# Reading a nanobody interface on Naegleria Asf1, one mutation at a time

The target is anti-silencing function protein 1 (Asf1) from Naegleria, a member of a family of histone chaperones. The binder is a nanobody, a single antibody domain that reaches its target mainly through three loops, CDR1, CDR2 and CDR3. Residues are numbered sequentially along each chain, not by an antibody scheme.

Structures and binding outcomes alike are model predictions here, and none of them should be read as an experimental finding.

Target sequence: MVNKVKIANVQIKNNPSPFTENIVMDVAVDCIEQINADLELEVVYVGNSENPQGDQVLDSVCVGPVKVGTNKFTLTAPPPNIEKIAAADLLDCTVLLLKVSYKNQLFTQVGYFVSNYYADPQLQENPPAQPVVDKLMRNLNDTPRVTTFSIDWD

Starting nanobody: EVQLVESGGGLVQAGGSLRLSCAASGFTLREHDVYWYRQAPGKEREWVAAIYIFAPTRYADSVKGRFTISRDNSKNTVYLQMNSLKPEDTAVYYCNVPPNSLNEDEPDYWGQGTQVTVSS

Folding the sequences together gives this model.
Amino acid sequence: MVNKVKIANVQIKNNPSPFTENIVMDVAVDCIEQINADLELEVVYVGNSENPQGDQVLDSVCVGPVKVGTNKFTLTAPPPNIEKIAAADLLDCTVLLLKVSYKNQLFTQVGYFVSNYYADPQLQENPPAQPVVDKLMRNLNDTPRVTTFSIDWD
Amino acid sequence: EVQLVESGGGLVQAGGSLRLSCAASGFTLREHDVYWYRQAPGKEREWVAAIYIFAPTRYADSVKGRFTISRDNSKNTVYLQMNSLKPEDTAVYYCNVPPNSLNEDEPDYWGQGTQVTVSS
Repeated sequence: MVNKVKIANVQIKNNPSPFTENIVMDVAVDCIEQINADLELEVVYVGNSENPQGDQVLDSVCVGPVKVGTNKFTLTAPPPNIEKIAAADLLDCTVLLLKVSYKNQLFTQVGYFVSNYYADPQLQENPPAQPVVDKLMRNLNDTPRVTTFSIDWD
Repeated sequence: EVQLVESGGGLVQAGGSLRLSCAASGFTLREHDVYWYRQAPGKEREWVAAIYIFAPTRYADSVKGRFTISRDNSKNTVYLQMNSLKPEDTAVYYCNVPPNSLNEDEPDYWGQGTQVTVSS
């Protein structure tokens, strides 16, 4: 079964950026066939993939009505709460997910590997045990991965 | 050059087990979703299992509870552990790395397949 909606494009604005800045995403979806409910979008920050209880839902919105053809919108999510990310995980491999659901059924998600780093060479070479958040930068990789699932549409 | 190579197929009695391997060269499987498909003689290719980067594993209903997909990133290999095999599981098994729809340059990769034959 072909999904009635697919993500056509996601552009991350001002990337890289300071860790404390909002994450701004311009999203385009293609709607192939008329649907009768809103799309449900979540922006989720994954500090450690082996500990999903630590995941942070940064934003949750409904988008609609969705028309057949291309639909564009901007998502703005606050940065994750750094205190809920273990210091060892923060500078390792973290993830940002854009999850898209229809009638509580996840049908696609876009995942970014996220590198958090210090532009200051002294901090980068010897990262402090307590993060210096005001000096921390965030980069979402430029090759996101899209996963698609078949769901029951209308 | 990018390649996917399946191995581990063979002849096994019903109720037996096999472990299939899908080894990649030329790219890192850790960064990709990986699928297993199978095709029996005279039938359409059907999806069997998936291991995702950012989602829990999924299985076709016909294999749930009997098959387990896993990944060993140190060996750049994905496995399909097949237990409690039935004659209906007889097929050529393929691993697949689909293109990323947001990255137009990624091709669809398929292995050559490995034959699994389950005798009664």

In the starting model, the nanobody sits across several target strands and the loop at Thr143 and Pro144. From CDR2, Phe54 reaches the target's Val95, Leu97, Gly111, Phe113 and Arg145, while its backbone hydrogen-bonds to Gln109. Nearby, Tyr52, Ala55 and Arg58 pack on the target's Phe149, and Tyr52 also meets Thr147. Ile53 lies against Arg145.

CDR1 adds polar contacts: the backbone of Glu31 bonds to the target's Arg145, and Asp33 bonds to Thr147. In CDR3, Asn100 holds the target's backbone, Leu102 packs on Val110 and Val146, and Glu106 forms a salt bridge with Arg145.

Each round mutates the template, the best design so far. A mutation is carried forward only if the new design ranks higher.

## R58M and N100I

Arg58 in CDR2 packs on the target's Phe149. Asn100 in CDR3 uses its side chain to hydrogen-bond to the backbone of Pro144 and Val146, and it also packs on Arg145. What happens when both become nonpolar, as methionine and isoleucine?

The pair is predicted to weaken binding severely, so the template stays as it is. The model no longer places either residue reliably, leaving no new contacts to read. Isoleucine's side chain cannot hydrogen-bond, which may contribute, but the two mutations are not separated.

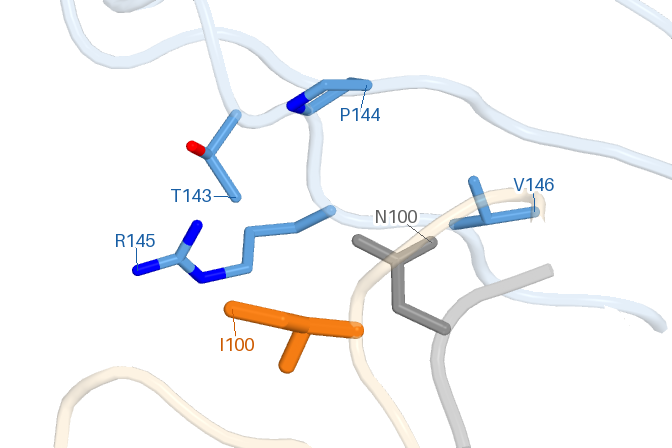
Close-up of N100I with the target's Thr143, Pro144, Arg145 and Val146; the old side chain is gray, the new one orange and the target's residues blue. In every panel, a dashed line is a polar contact in that particular model; the text goes by what most predictions agree on, which may be fewer bonds.

## D33Q, I53Y and N100Y

Now three positions change at once. Asp33 in CDR1 hydrogen-bonds to the target's Thr147, Ile53 in CDR2 packs on Arg145, and Asn100 bonds to the backbone of Pro144 and Val146. Can glutamine and two tyrosines take over these jobs?

By the score, the triple mutant is far inferior, and the template is kept. Its placement on the target is too uncertain to give contacts. Two much larger side chains may be hard to fit here, though the result cannot be assigned to any one mutation.

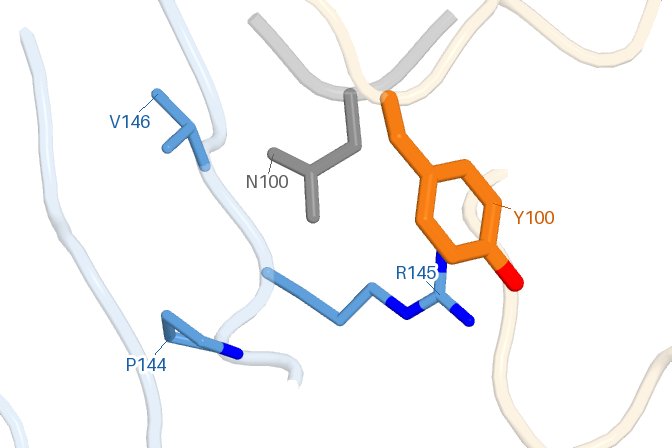
Close-up of N100Y, laid onto the earlier design's pose, with the target's Pro144, Arg145 and Val146.

## N100D

Asn100 is now changed alone. Aspartate is nearly the same size as asparagine but carries a negative charge. Does that matter beside the target's Arg145 and the backbone of Pro144 and Val146?

The computed effect is close to neutral, and the template keeps asparagine. Asp100 forms a salt bridge with Arg145 and a backbone-to-backbone hydrogen bond with Val146, in place of the side-chain bonds to the target's backbone. The charge attraction probably offsets what is lost.

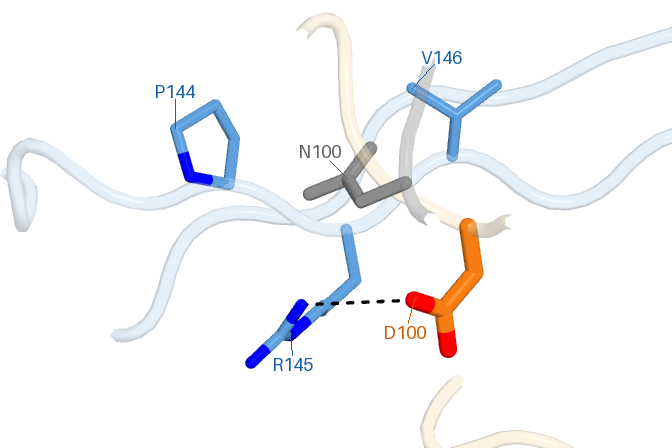
Close-up of N100D with the target's Pro144, Arg145 and Val146.

## S101P

Next door in CDR3, Ser101 only grazes the target's Val146. What would proline, with its nonpolar ring, do in the same place?

It is predicted to strengthen binding by a large margin, and S101P joins the template. Pro101 now packs on Val146. Elsewhere, His32 gains a hydrogen bond to the target's Arg145, Leu102 reaches Pro144 and Asn103 reaches Thr143, while the backbone bond from Glu31 to Arg145 disappears. A likely reason is that proline offers Val146 more nonpolar surface than serine does.

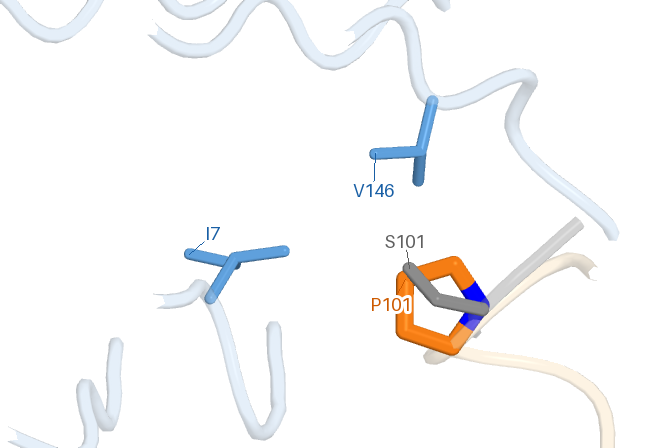
Close-up of S101P with the target's Ile7 and Val146.

## E31N and P101A

In the new template, Glu31 in CDR1 has only slight contact with the target's Arg145, and Pro101 packs on Val146. Suppose Glu31 becomes asparagine and Pro101 becomes alanine. How much of the interface depends on them?

The double mutant is computed to be strongly unfavorable, so neither change is kept. Ala101 still packs on Val146, and Asn31 makes only glancing contact with Phe113 and Arg145. Asn100 gains contacts with Arg145 and the backbone of Val146, but His32 loses its bond to Arg145, and Leu102 loses Val10 and Val110. Alanine's smaller nonpolar surface may play a part, though the mutations came together.

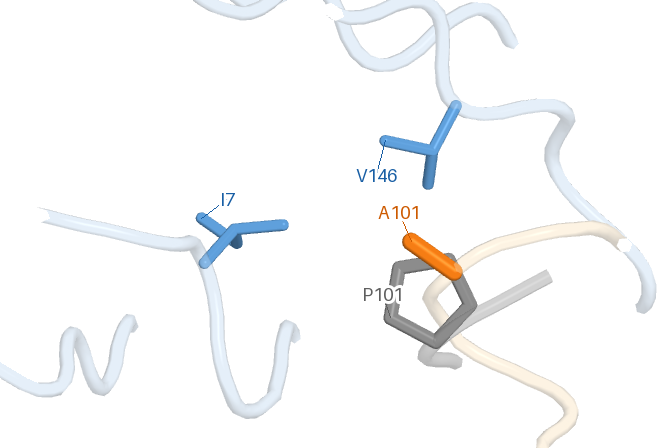
Close-up of P101A with the target's Ile7 and Val146.

## Y35I and F54S

Tyr35 in CDR1 lightly touches the target's Thr148. Phe54 is the broad CDR2 contact, packed on Val95, Leu97, Gly111, Phe113 and Arg145. What if they become isoleucine and serine?

The modelled complex is greatly destabilized, and the template does not change. No dependable arrangement of the interface remains to be examined. Serine is small and polar, so it probably cannot replace an aromatic ring among these mostly nonpolar neighbors, but Y35I may also contribute.

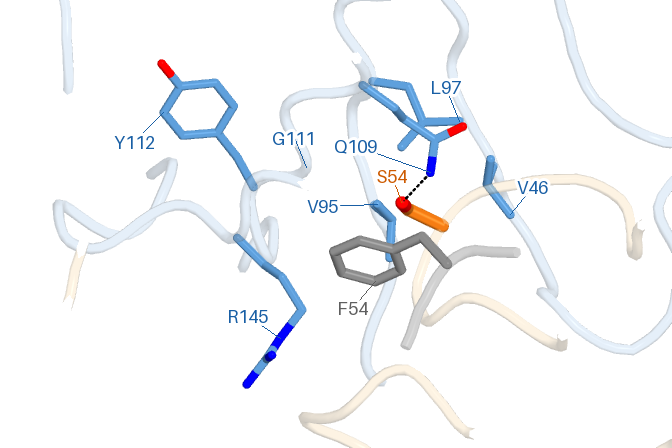
Close-up of F54S with the target's Val46, Val95, Leu97, Gln109, Gly111, Tyr112 and Arg145.

## L102I

Leu102 in CDR3 packs on the target's Asn9, Val10, Val110, Pro144 and Val146. Isoleucine has the same number of atoms and is just as nonpolar, but it branches differently. Is the swap invisible to the target?

In this template, L102I is predicted to weaken binding, and leucine stays. Ile102 keeps only Pro144 and Val146. The Glu31 backbone and Asn100 regain bonds to the target, yet Asn103 loses Thr143 and Glu106 loses its salt bridge with Arg145. The change in side-chain shape is a plausible cause.

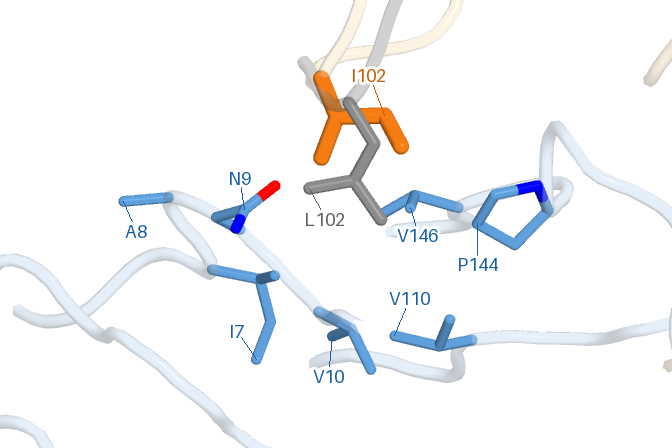
Close-up of L102I with the target's Ile7, Ala8, Asn9, Val10, Val110, Pro144 and Val146.

## Y52N, R58K and E106D

Tyr52 packs on the target's Thr147 and Phe149, Arg58 packs on Phe149, and Glu106 pairs with Arg145. The replacements are asparagine, lysine and aspartate. The last two preserve charge; is that enough?

This round ends far inferior by the score, with the template unchanged. The model cannot settle on where the new residues lie. Asparagine lacks the aromatic ring that tyrosine sets against Phe149, a possible factor, but nothing here separates the three effects.

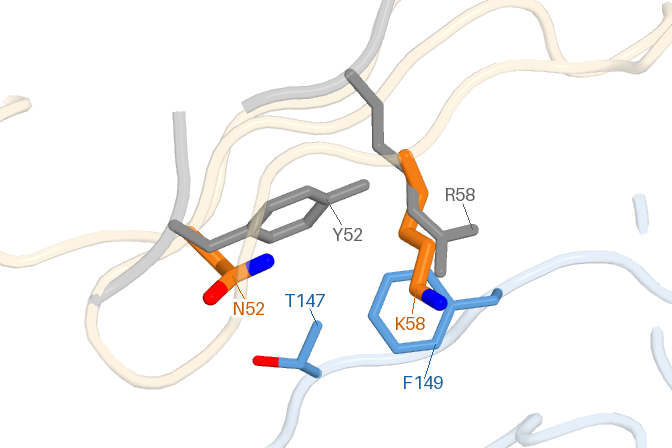
Close-up of Y52N and R58K with the target's Thr147 and Phe149.

## N103Q

Asn103 in CDR3 packs on the target's Thr143. Glutamine has the same polar group on a longer side chain. Does the extra reach help?

The mutation is computed to be unfavorable, and asparagine remains. Gln103 only skims Asp142, Thr143 and Pro144. Asp33 gains packing on Thr147, but Leu102 loses Val10 and Pro144. The longer side chain probably fits less well at this spot.

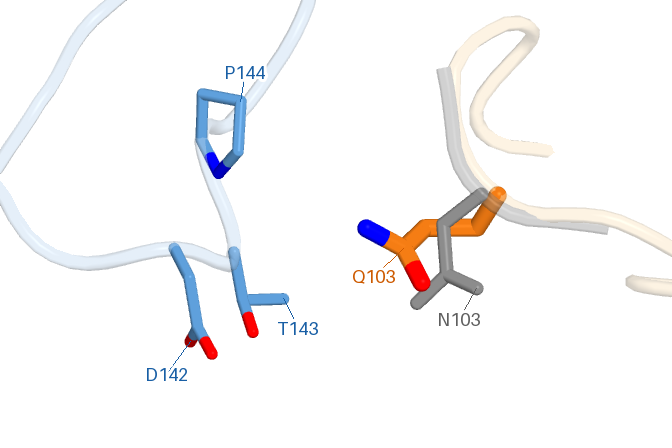
Close-up of N103Q with the target's Asp142, Thr143 and Pro144.

## E31Y and P99A

Glu31 still has only a slight touch on the target's Arg145, and Pro99 in CDR3 has no steady contact with the target. What follows if they become tyrosine and alanine?

The pair is predicted to stabilize the complex, and both mutations enter the template. Tyr31 packs on the target's Phe113, while Ala99, like Pro99, has no steady contact. An aromatic ring meeting another aromatic ring is a reasonable explanation, although a contribution from P99A cannot be excluded.

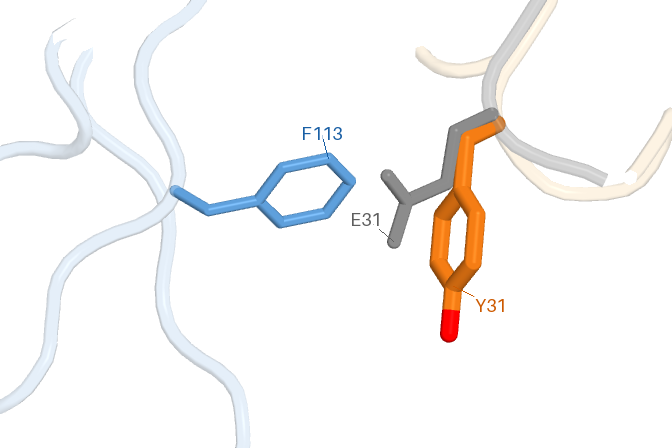
Close-up of E31Y with the target's Phe113.

## P101Q and E106V

Pro101 packs on the target's Val146, and Glu106 holds Arg145 through a salt bridge. Glutamine would make the first position polar; valine would make the second neutral. Can the interface absorb both?

Predicted binding falls sharply, and the template is retained. Gln101 still packs on Val146, but Val106 makes no steady contact. His32 also loses its bond to Arg145, and Asn103 loses Thr143. Without a charge, valine cannot form a salt bridge with Arg145, which probably matters, though P101Q is part of the same result.

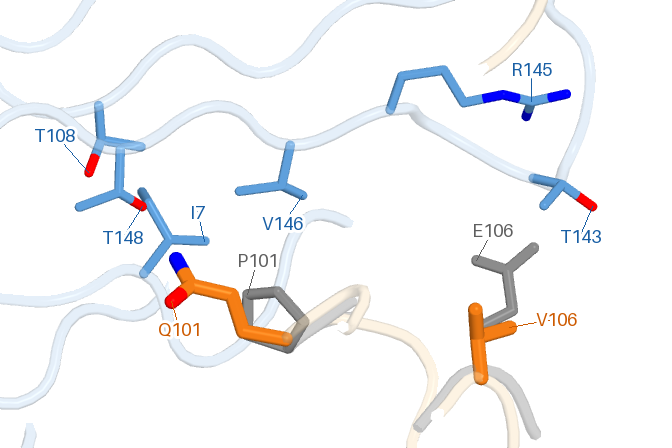
Close-up of P101Q and E106V with the target's Ile7, Thr108, Thr143, Arg145, Val146 and Thr148.

## Y52F, N100V and E106V

Tyr52 packs on the target's Thr147 and Phe149, Asn100 bonds to the backbone of Pro144, and Glu106 pairs with Arg145. Phenylalanine and two valines keep the aromatic ring at 52 but remove polar groups at all three positions. Which matters more?

The combination is predicted to destabilize the complex severely, so the template stands. No trustworthy contacts emerge for the new side chains. Losing the charge at 106 and the hydrogen-bonding group at 100 may both hurt, but their shares remain unknown.

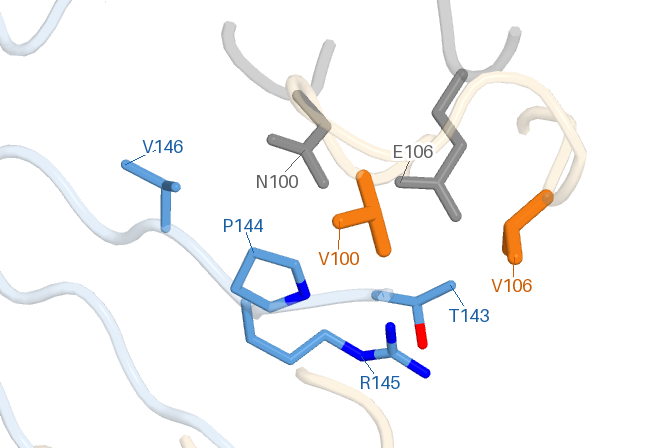
Close-up of N100V and E106V with the target's Thr143, Pro144, Arg145 and Val146.

## I53V

Ile53 in CDR2 packs on the target's Arg145. Valine is nonpolar too, but slightly smaller. Would the target notice?

Hardly: the score is about level, and isoleucine stays in the template. Val53 packs on both Phe113 and Arg145. The two side chains are similar enough in size and polarity that a near-neutral prediction is unsurprising.

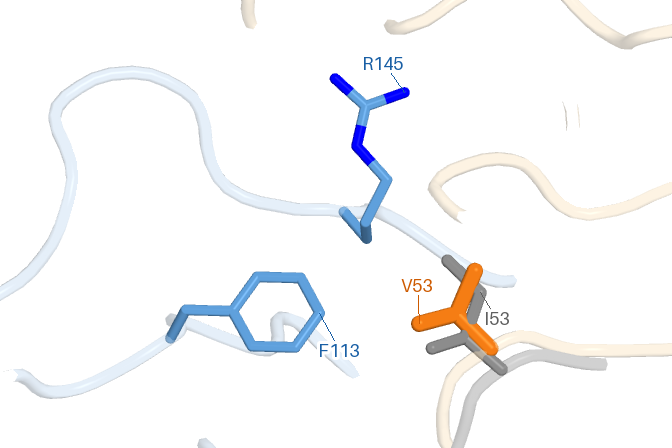
Close-up of I53V with the target's Phe113 and Arg145.

## F54Y

Phe54 packs on the target's Val95, Leu97, Gly111, Phe113 and Arg145, with its backbone bonded to Gln109. Tyrosine keeps the ring and adds one hydroxyl. Is that a small change here?

The model treats it as a large one: F54Y is predicted to weaken binding greatly, and phenylalanine is kept. Tyr54 retains the backbone bond to Gln109 and packing on Val95 and Leu97, but loses Gly111, Phe113 and Arg145. The added polar group probably suits these largely nonpolar surroundings poorly.

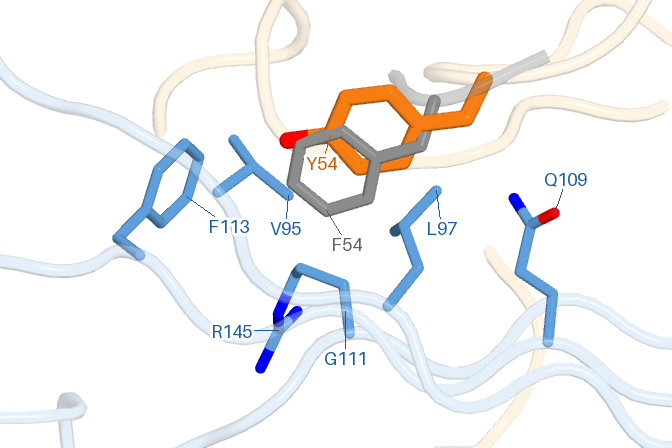
Close-up of F54Y with the target's Val95, Leu97, Gln109, Gly111, Phe113 and Arg145.

## H32Y, I53V and L102I

His32 in CDR1 hydrogen-bonds to the target's Arg145, and Ile53 packs on the same residue. Leu102 packs on Ile7, Asn9, Val110, Pro144 and Val146. Two of these mutations have been seen alone, I53V as near neutral and L102I as unfavorable in an earlier template. What do they do alongside H32Y?

Together they are superior by the score, and all three are carried forward. Tyr32 packs on Arg145, Val53 on Phe113 and Arg145, and Ile102 on Ile7, Ala8, Asn9, Pro144 and Val146. Asp33 also gains packing on Arg145. Tyrosine's larger aromatic surface may help against Arg145, but H32Y was not tested alone. The result does suggest that the effect of L102I depends on its surroundings.

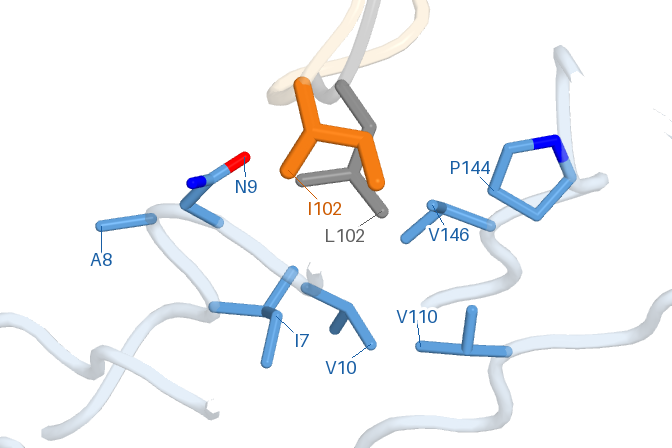
Close-up of L102I with the target's Ile7, Ala8, Asn9, Val10, Val110, Pro144 and Val146.

## R58W

Arg58 packs on the target's Phe149. Tryptophan would offer a large aromatic surface in its place. Does Phe149 favor the exchange?

R58W is computed to be unfavorable, so arginine remains. Trp58 still packs on Phe149, and the only listed loss is Asn103's contact with Thr143. These contacts do not fully explain the drop.

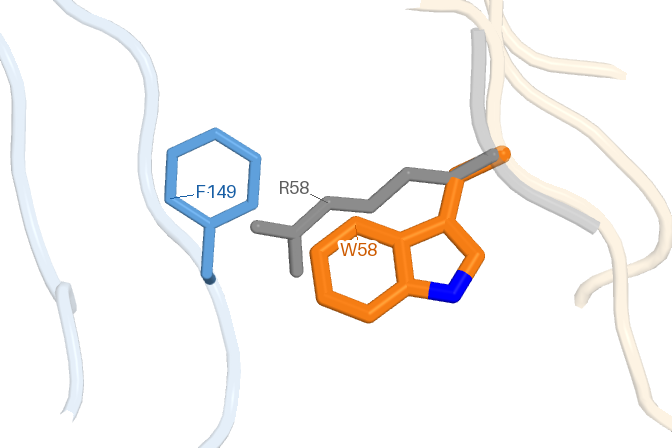
Close-up of R58W with the target's Phe149.

## The design that results

The best design carries E31Y, H32Y, I53V, P99A, S101P and L102I, and it is predicted to bind far more strongly than the starting nanobody.

Final nanobody: EVQLVESGGGLVQAGGSLRLSCAASGFTLRYYDVYWYRQAPGKEREWVAAIYVFAPTRYADSVKGRFTISRDNSKNTVYLQMNSLKPEDTAVYYCNVPANPINEDEPDYWGQGTQVTVSS

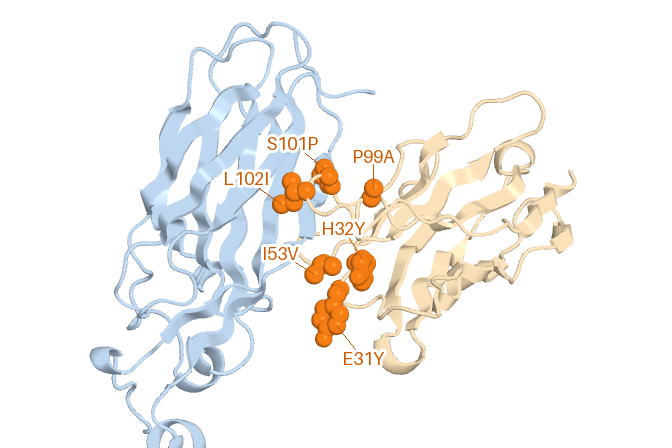
The whole final complex, with the target pale blue, the binder pale orange and the side chains that differ from the start shown as orange spheres.

## What this target wants from a binder

The predictions favor a nonpolar aromatic residue at the center of CDR2. Phe54 is the clearest case: tyrosine alone costs a great deal, and serine fails in company with Y35I. Position 53 accepts isoleucine or valine. Beside them, Tyr52 and Arg58 are best kept for Phe149; every replacement tried there scores worse, though only R58W was tested alone.

In CDR3, proline at 101 is the best-supported change, giving Val146 a nonpolar partner. Position 102 wants a branched nonpolar side chain, with the choice between leucine and isoleucine depending on the rest of the loop. Asn103 is preferred over the longer glutamine.

The target's Arg145 favors a negative charge nearby. Glu106 supplies it, and each design that replaces Glu106 fares much worse, always with other mutations present. At position 100, asparagine and aspartate score alike, while isoleucine, tyrosine and valine appear only in failing combinations. A polar side chain is therefore the safer choice.

In CDR1, tyrosines at 31 and 32 look promising against Phe113 and Arg145, though each arrived with other changes. Asp33 is worth keeping for Thr147, on the limited evidence of one failed combination. Above all, the predictions advise against putting polar groups at position 54 or giving up the charge at 106.